Nanobody design against an antibiotic biosynthesis monooxygenase

The site on this antibiotic biosynthesis monooxygenase posed a problem of mixed chemistry. Its helices, strands and loop placed oily side chains among charged and polar ones, so a binder had to cover nonpolar surface without leaving buried polar groups unpaired. All structures and binding effects here were predictions from modelled interfaces, and none was measured.

Target sequence: MRAMTVVKFKPKPGMEEEFEALYKSLKREFDGLRRMSLVKSTDGGYFGVGEWDSFDHLVAARQAMQDNLDKFRHTLSSFSEDMGVTDAMSGNVAFRWKFDGAVNGQ

Starting nanobody: DVQLVESGGGLVQAGGSLGLSCAASGTTMSLSLMGWYRQAPGKQREMVATSLTEKYLEYADSAKGRFTISRDNAKNTVYLQMNSLKPEDTAVYYCNYNKDVIFPDSKSYWGQGTQVTVSS

Computed backbone of the complex, before any changes:
Amino acid sequence: MRAMTVVKFKPKPGMEEEFEALYKSLKREFDGLRRMSLVKSTDGGYFGVGEWDSFDHLVAARQAMQDNLDKFRHTLSSFSEDMGVTDAMSGNVAFRWKFDGAVNGQ
Amino acid sequence: DVQLVESGGGLVQAGGSLGLSCAASGTTMSLSLMGWYRQAPGKQREMVATSLTEKYLEYADSAKGRFTISRDNAKNTVYLQMNSLKPEDTAVYYCNYNKDVIFPDSKSYWGQGTQVTVSS
């Protein structure tokens, strides 16, 4: 069963370019990682999206993902006193639609 | 609207056993990081055991071999079975829920705590 994670980030004012450059430089060679994107949000923040072959693959990458965060943590604002620099959620994919013309064979 | 309610605390003699429960509402815990933490008077709150799904379990060194974390996803409940209790296990025990399984500094929720007292 496929899994996904979505992670919100709030770069400090004036550090957006540094944040993006550091994010681009991250190690991304994880077993079961199928897709990883960083999106500029229309509200001025960012969110990263990861898609994995399974929830177990996502969990196996947990420590490496935390190590990656530490590399760019200094560019981020906290979301609140009770949250650090991420606001994230993960889960199993309930449904996935495949569209013709966007997919090379199996 | 996540609420966590602990139960099962009490007074027990050293060498005895006690089972704690934590019922969660306002969330589905099957893909969550749940844990038991404790705080003794004058000490910092410390991890006792965590469960990331029913597969990935972690224990503090002080709990290994004596305590077992488990969960019943159908009942939205996490448990801590405590055996071979010692007076140094005396503490308030807290249930913790983390919505994110990857980053521990994302939002988490705590129960009110349940007192465990182990007499010699």
């Amino acid at each position: 069963m496929r899994a996904m994670t979505v992670v919100k980030f709030k770069p400090k004012p004036g550090m957006e370019e540094e944040f993006e450059a550091l994010y681009k430089s991250l190690k991304r060679e994880f077993d079961g990682l199928r897709r990883m994107s960083l999106v500029k949000s229309t509200d001025g923040g960012y969110f990263g999206v990861g898609e994995w072959d399974s929830f177990d693959h996502l969990v196996a990458a947990r420590q490496a993902m935390q190590d990656n965060l530490d590399k760019f943590r200094h560019t981020l604002s906290s979301f609140s006193e009770d949250m650090g620099v991420t606001d994230a959620m993960s889960g199993n994919v309930a449904f996935r639609w495949k569209f013709d013309g966007a997919v090379n064979g199996q | 609207d996540v609420q966590l309610v602990e139960s099962g605390g009490g007074l027990v003699q050293a060498g005895g056993s006690l089972g704690l429960s934590c019922a969660a509402s306002g969330t589905t815990m099957s893909l969550s990081l749940m844990g038991w933490y404790r705080q003794a008077p004058g000490k910092q709150r410390e991890m006792v055991a965590t469960s990331l799904t029913e597969k990935y379990l972690e224990y503090a060194d002080s709990a290994k071999g004596r305590f077992t974390i488990s969960r019943d996803n159908a009942k939205n409940t996490v448990y801590l079975q405590m055996n071979s209790l010692k007076p140094e296990d005396t503490a308030v025990y807290y249930c913790n829920y983390n919505k994110d399984v990857i980053f521990p500094d994302s939002k988490s929720y705590w129960g009110q705590g349940t007192q465990v007292t182990v007499s010699s």

Numbering ran sequentially along each chain rather than by an antibody scheme. Every change was in the nanobody, and each candidate was made from and compared with the best design so far, called the parent.

1. The first candidate combined L31F, K55R and Y56F. Leu31 in CDR1 lay against target Phe55 and Gly91. In CDR2, Lys55 formed a salt bridge with target Asp56, while Tyr56 hydrogen-bonded to that aspartate and touched target Val59. The changes were predicted to weaken binding, and the parent stayed. Phe31 additionally reached target Asn92 and Arg55 kept the bridge, but Phe56 lost the hydrogen bond. These mixed effects did not identify a cause.

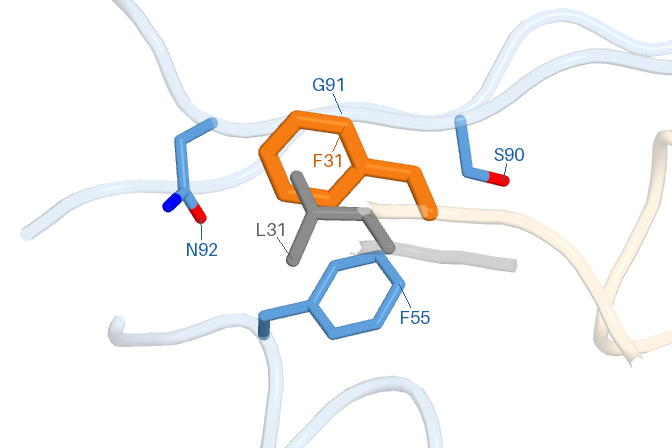
L31F beside target Phe55, Ser90, Gly91 and Asn92, with the old side chain gray, the new one orange and the target blue. The close-ups each come from a single predicted structure, whose polar contacts are dashed; the description keeps to bonds found in a majority of the models.

2. Y56R came with P104E and D105N in CDR3. Tyr56 had bonded to target Asp56, and Pro104 rested on target Gln66. Asp105 paired with target Arg73 and hydrogen-bonded to the backbone of target Gly84 and Val85. The modelled interaction got weaker, with no reliable placement of the nanobody. Losing the aspartate's charge or the proline's rigidity may have unsettled the loop.

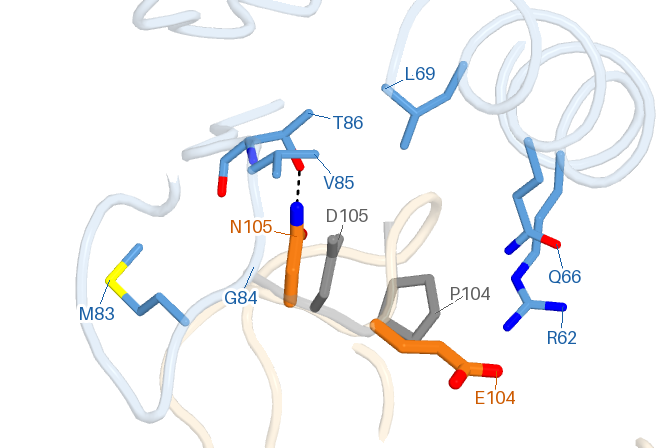
D105N and P104E near target Gln66, Gly84, Val85 and Thr86.

3. L31F enlarged the residue on target Phe55 and Gly91, and D105G removed the side chain facing target Arg73. Predicted binding weakened, and the binding mode became uncertain. Glycine could form no salt bridge and would loosen the loop, a plausible but unisolated cause.

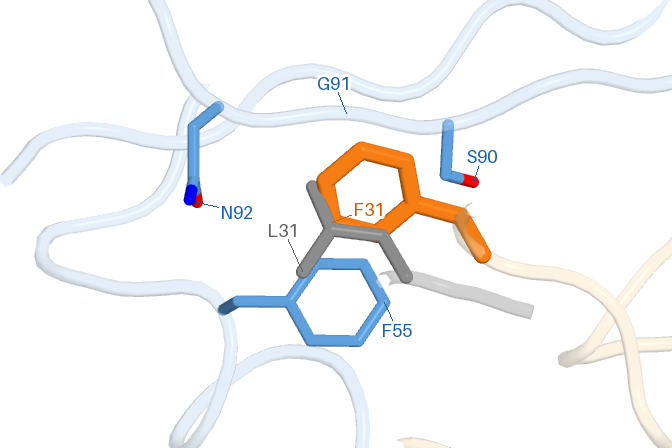
L31F with target Phe55, Ser90, Gly91 and Asn92.

4. I102V and P104T altered CDR3, where Ile102 nestled against target Leu58, Arg62 and Met65, and Pro104 met target Gln66. The modelled interaction became much weaker and lacked a dependable geometry. Valine, one carbon shorter, may have underfilled the space along the helix, while threonine gave up proline's backbone constraint.

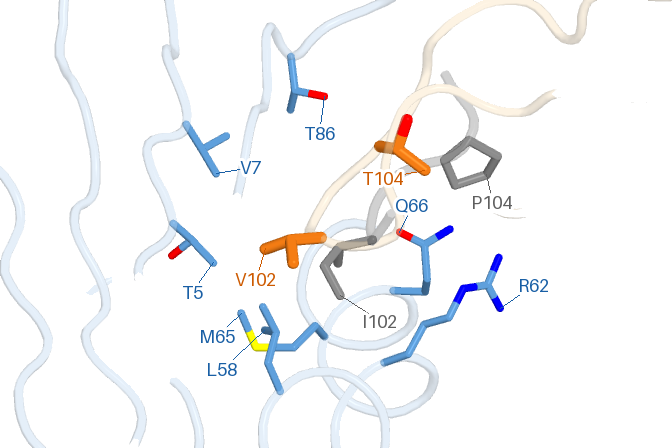
I102V and P104T near target Leu58, Arg62, Met65 and Gln66.

5. L52F and V101E replaced a leucine on target Val59 and a valine on target Phe55 whose backbone bonded to target Arg62. The pair was predicted to weaken binding greatly. No clear complex emerged, perhaps because a bulky ring and a charge both suited this nonpolar patch poorly.

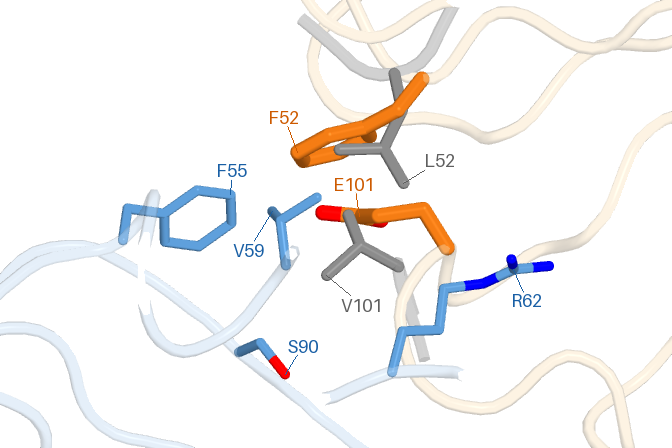
V101E and L52F beside target Phe55, Val59 and Arg62.

6. L52I, T53S and Y56D all fell in CDR2. Leu52 touched target Val59, Thr53 grazed target Phe55, and Tyr56 contacted target Asp56 and Val59. Predicted binding was essentially unchanged, so the parent remained. Ile52 and the new aspartate both touched target Val59, while Ser53 made no lasting contact. The bonds from nanobody positions 55 and 56 to target Asp56 disappeared, suggesting that this polar pairing contributed little.

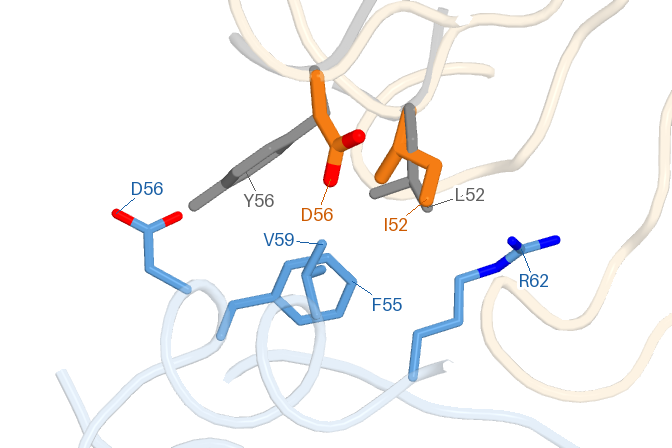
Y56D and L52I near target Phe55, Asp56, Val59 and Arg62.

7. Y56F accompanied I102Y and F103L. Tyr56 bonded to target Asp56, Ile102 sat on target Leu58, Arg62 and Met65, and Phe103 lay among target Val7, Met65, Gln66, Leu69 and Thr86. The modelled interaction was far weaker, with no settled pose. Tyrosine may have crowded the isoleucine's space while leucine left the neighboring pocket partly empty.

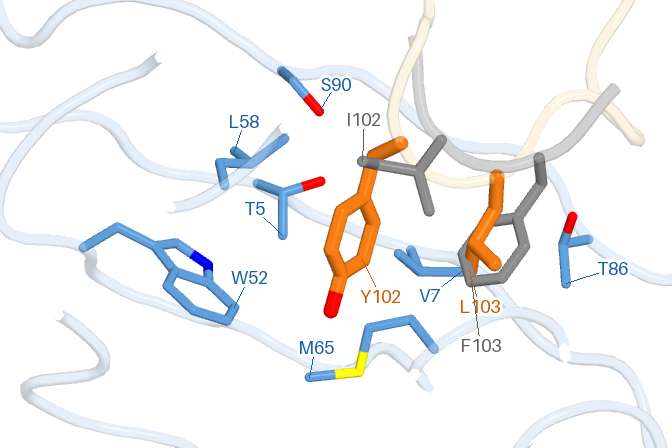
I102Y and F103L with target Val7, Trp52, Leu58, Met65 and Thr86.

8. L31H, F103M and K107L changed residues that touched target Phe55, the pocket around target Val7, and target Met83, respectively. A large loss of binding was predicted, and the nanobody could not be placed with confidence. Methionine kept the oily character but probably could not reproduce a flat, rigid ring.

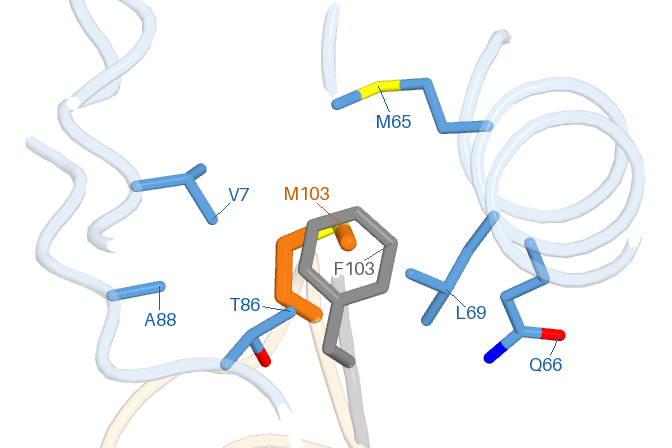
F103M among target Val7, Met65, Gln66, Leu69 and Thr86.

9. Y56N, D100E and F103V replaced the tyrosine on target Asp56 and Val59, the aspartate on target Ala88, and the ring in the pocket. The modelled interaction weakened sharply and its geometry was unresolved. Valine was likely too short to span the pocket, though the other changes could have contributed.

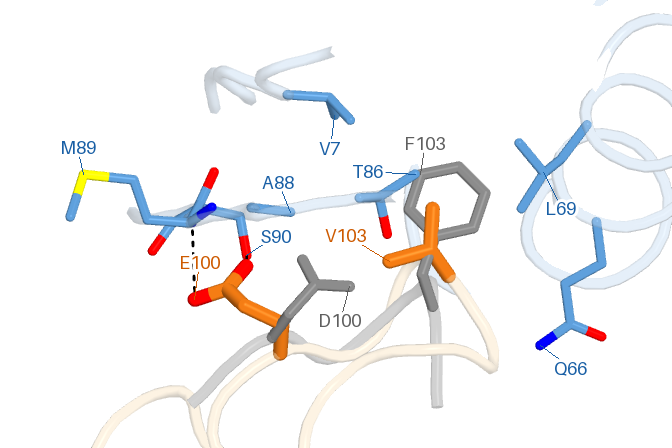
F103V and D100E near target Val7, Leu69, Thr86 and Ala88.

10. L31F and L52S altered the leucines on target Phe55 and Val59, and F103R altered the ring beside target Val7 and Leu69. These were predicted to weaken binding severely, leaving no trustworthy pose. Burying arginine's charge among nonpolar side chains would plausibly have been costly.

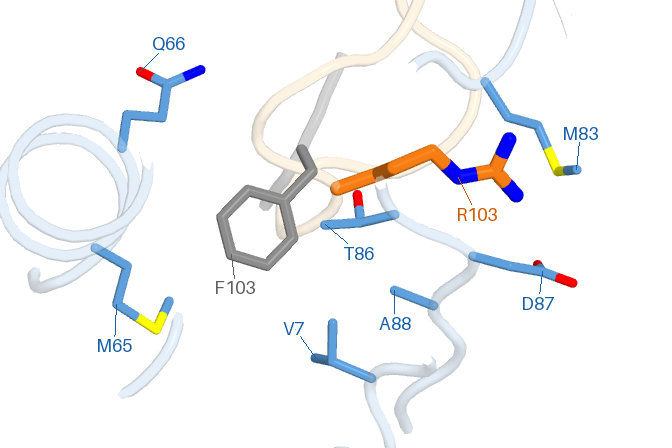
F103R with target Val7, Met65, Gln66 and Thr86.

11. L31F was joined by L52A and S106G. The leucines touched target Phe55, Gly91 and Val59, and Ser106 hydrogen-bonded to target Thr86. The modelled interaction got stronger, and this candidate became the parent. Phe31 extended onto target Ser90 and Asn92, whereas Ala52 and Gly106 only brushed the target. Target Arg62 gained a salt bridge from nanobody Glu58 and a backbone hydrogen bond from nanobody Ile102, although Tyr56 lost its hydrogen bond. Since L31F had also appeared in weaker candidates, the combination may have mattered, with smaller side chains letting the loops settle differently.

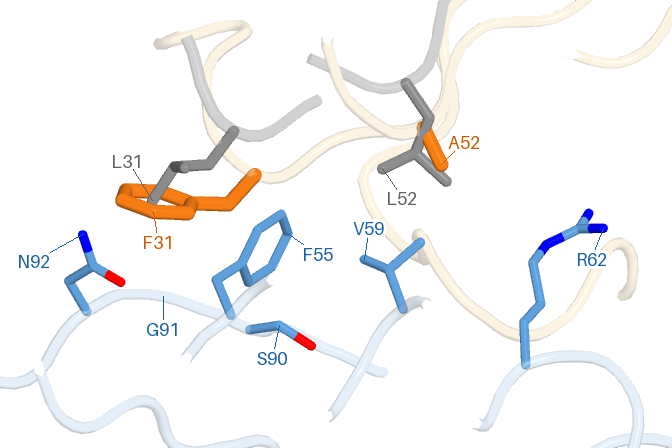
L31F and L52A beside target Phe55, Val59, Arg62, Ser90, Gly91 and Asn92.

12. V101Q and I102T replaced the aliphatic pair that covered target Phe55, Leu58, Arg62 and Met65. Predicted binding fell steeply, and no convincing complex formed. Both polar replacements probably paid to shed water without finding partners on this surface.

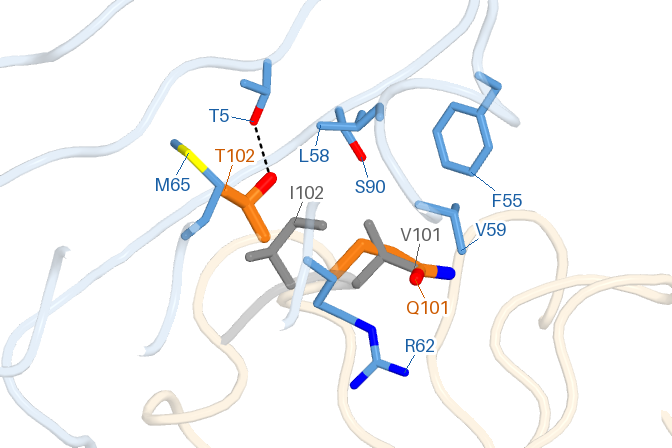
I102T and V101Q near target Phe55, Leu58, Arg62 and Met65.

13. I102T, F103H and K107Y changed the two residues flanking target Met65 and a lysine that bridged to target Asp82 and touched target Met83. The modelled interaction got much weaker, and the pose was uncertain. Histidine's smaller, more polar ring likely matched the pocket poorly, and tyrosine could not replace the lysine's charge.

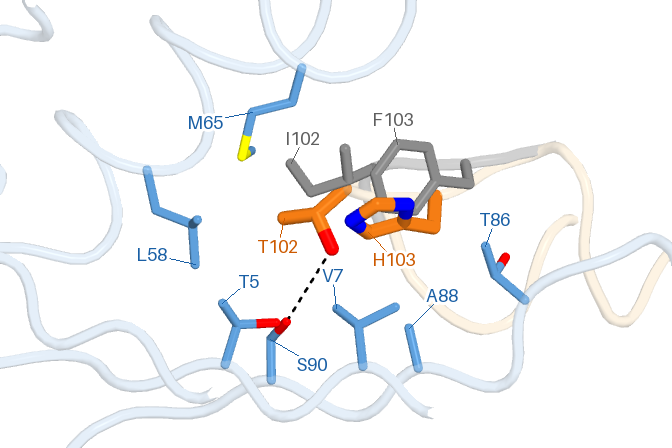
I102T and F103H with target Val7, Leu58, Met65 and Thr86.

14. S30E and L57N lay at the margins, where Ser30 skimmed target Phe55 and Leu57 had no consistent partner. The pair was predicted to strengthen binding and was carried forward in the new parent. Neither new residue held a steady contact with the target, so direct contacts did not explain the gain.

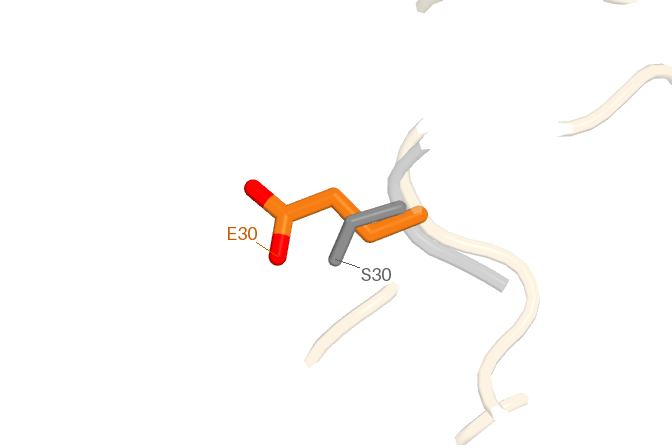
S30E, with no target residue close enough to be drawn.

15. F31L, Y56R and D105G replaced the ring spanning target Phe55 and Ser90 to Asn92, the tyrosine on target Asp56, Val59 and Ala60, and the aspartate holding target Arg73, Gly84 and Val85. Binding was predicted to be far weaker. Leu31 no longer reached target Ser90 or Asn92, and Gly105 merely grazed target Thr86. Arg56 bridged to target Asp56, but nanobody Lys55 stopped doing so. Other CDR3 contacts shifted too, suggesting that the loop had moved after losing its polar anchor.

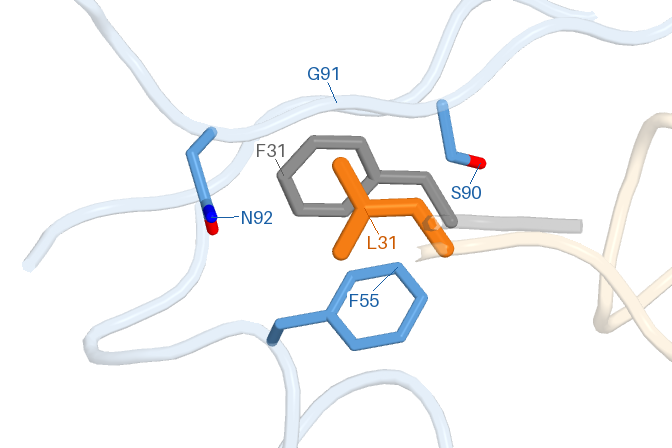
F31L beside target Phe55, Ser90, Gly91 and Asn92.

16. F31L and F103L exchanged two rings for leucine, one over target Phe55 and the nearby strand, the other beside target Val7 and Leu69. The modelled interaction weakened greatly, without a reliable pose. Leu31 had been compatible with a defined complex before, so suspicion fell mainly on underfilling at position 103.

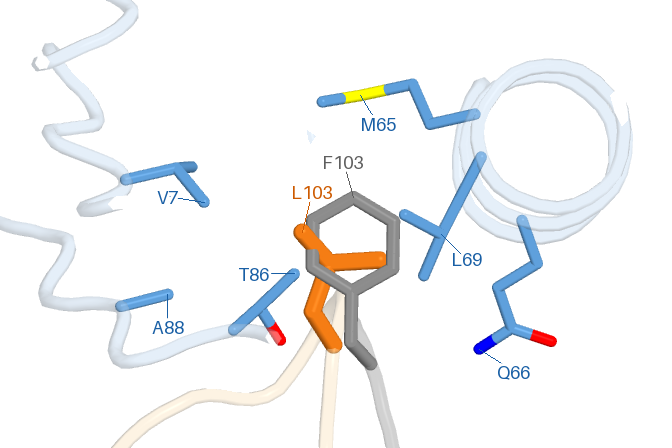
F103L among target Val7, Met65, Gln66, Leu69 and Thr86.

17. F31Q, K99F and I102R replaced the ring on target Phe55, a lysine paired with target Asp87, and the isoleucine on target Leu58, Arg62 and Met65. The prediction was for much weaker binding, with the nanobody's position unclear. Removing a salt bridge and pushing a positive charge toward target Arg62 could both have hurt.

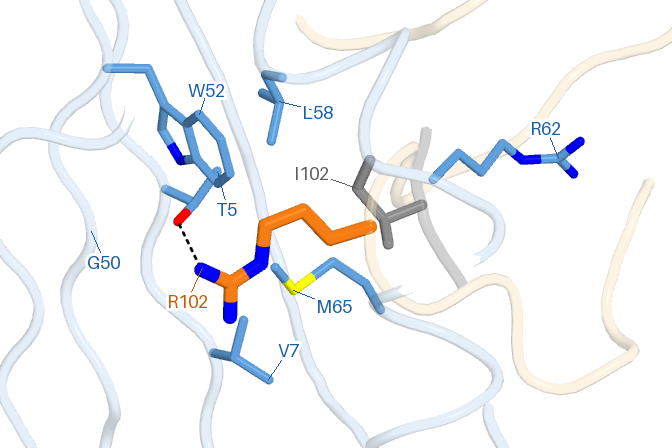
I102R near target Val7, Trp52, Leu58, Arg62 and Met65.

18. Y56F removed a hydroxyl from the ring on target Asp56, Val59 and Ala60, while F103Y added one to the ring in the pocket. The modelled interaction got stronger, and both changes were kept. Each ring retained its partners. Tyr56 had already lost its hydrogen bond, so its hydroxyl was probably dispensable, and Tyr103 preserved the six-membered ring that the other replacements lacked. No new contact accounted for the improvement.

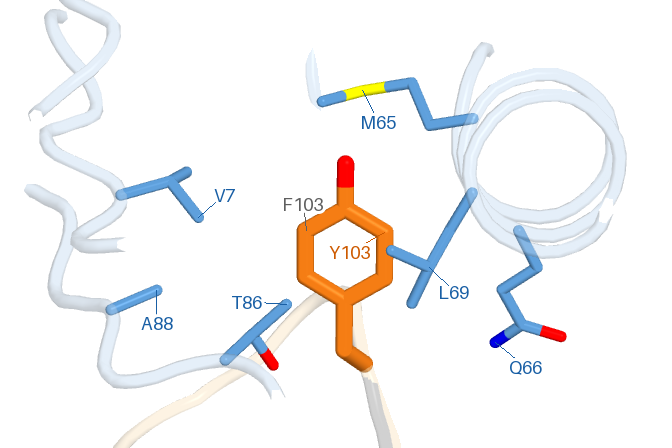
F103Y among target Val7, Met65, Gln66, Leu69, Thr86 and Ala88.

Candidate 18 was the best design overall, carrying S30E, L31F, L52A, Y56F, L57N, F103Y and S106G. Its interface was modelled with confidence, and it was predicted to bind far more strongly than the starting nanobody.

Final nanobody: DVQLVESGGGLVQAGGSLGLSCAASGTTMEFSLMGWYRQAPGKQREMVATSATEKFNEYADSAKGRFTISRDNAKNTVYLQMNSLKPEDTAVYYCNYNKDVIYPDGKSYWGQGTQVTVSS

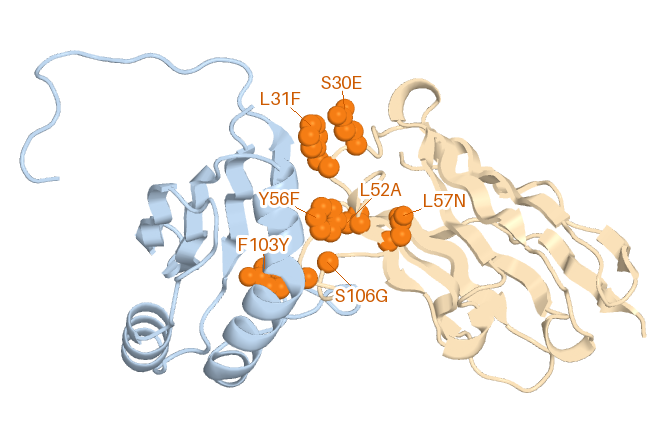
The final complex, with the target pale blue, the nanobody pale orange and side chains differing from the start shown as orange spheres.

The predictions favored a nonpolar CDR3 core, although changes always came in groups and single-position preferences remained inferences. Nanobody position 103 suited phenylalanine or tyrosine against target Val7, Met65 and Leu69. Ile102 suited target Leu58 and Met65, and Val101 suited target Phe55. Smaller, polar or charged replacements in this core, and tyrosine at 102, appeared only in candidates with much weaker predicted binding and were the main things to avoid.

Around the core, the predictions favored keeping Pro104 and Asp105, which held target Arg73 and the neighboring loop backbone. Nanobody Lys99, Lys107 and Glu58 complemented target Asp87, Asp82 and Arg62. The best combination also put an aromatic ring at nanobody position 31 over target Phe55 and the strand, with small residues at 52 and 106. Nanobody position 56 was more tolerant, and its hydrogen bond to target Asp56 appeared unnecessary.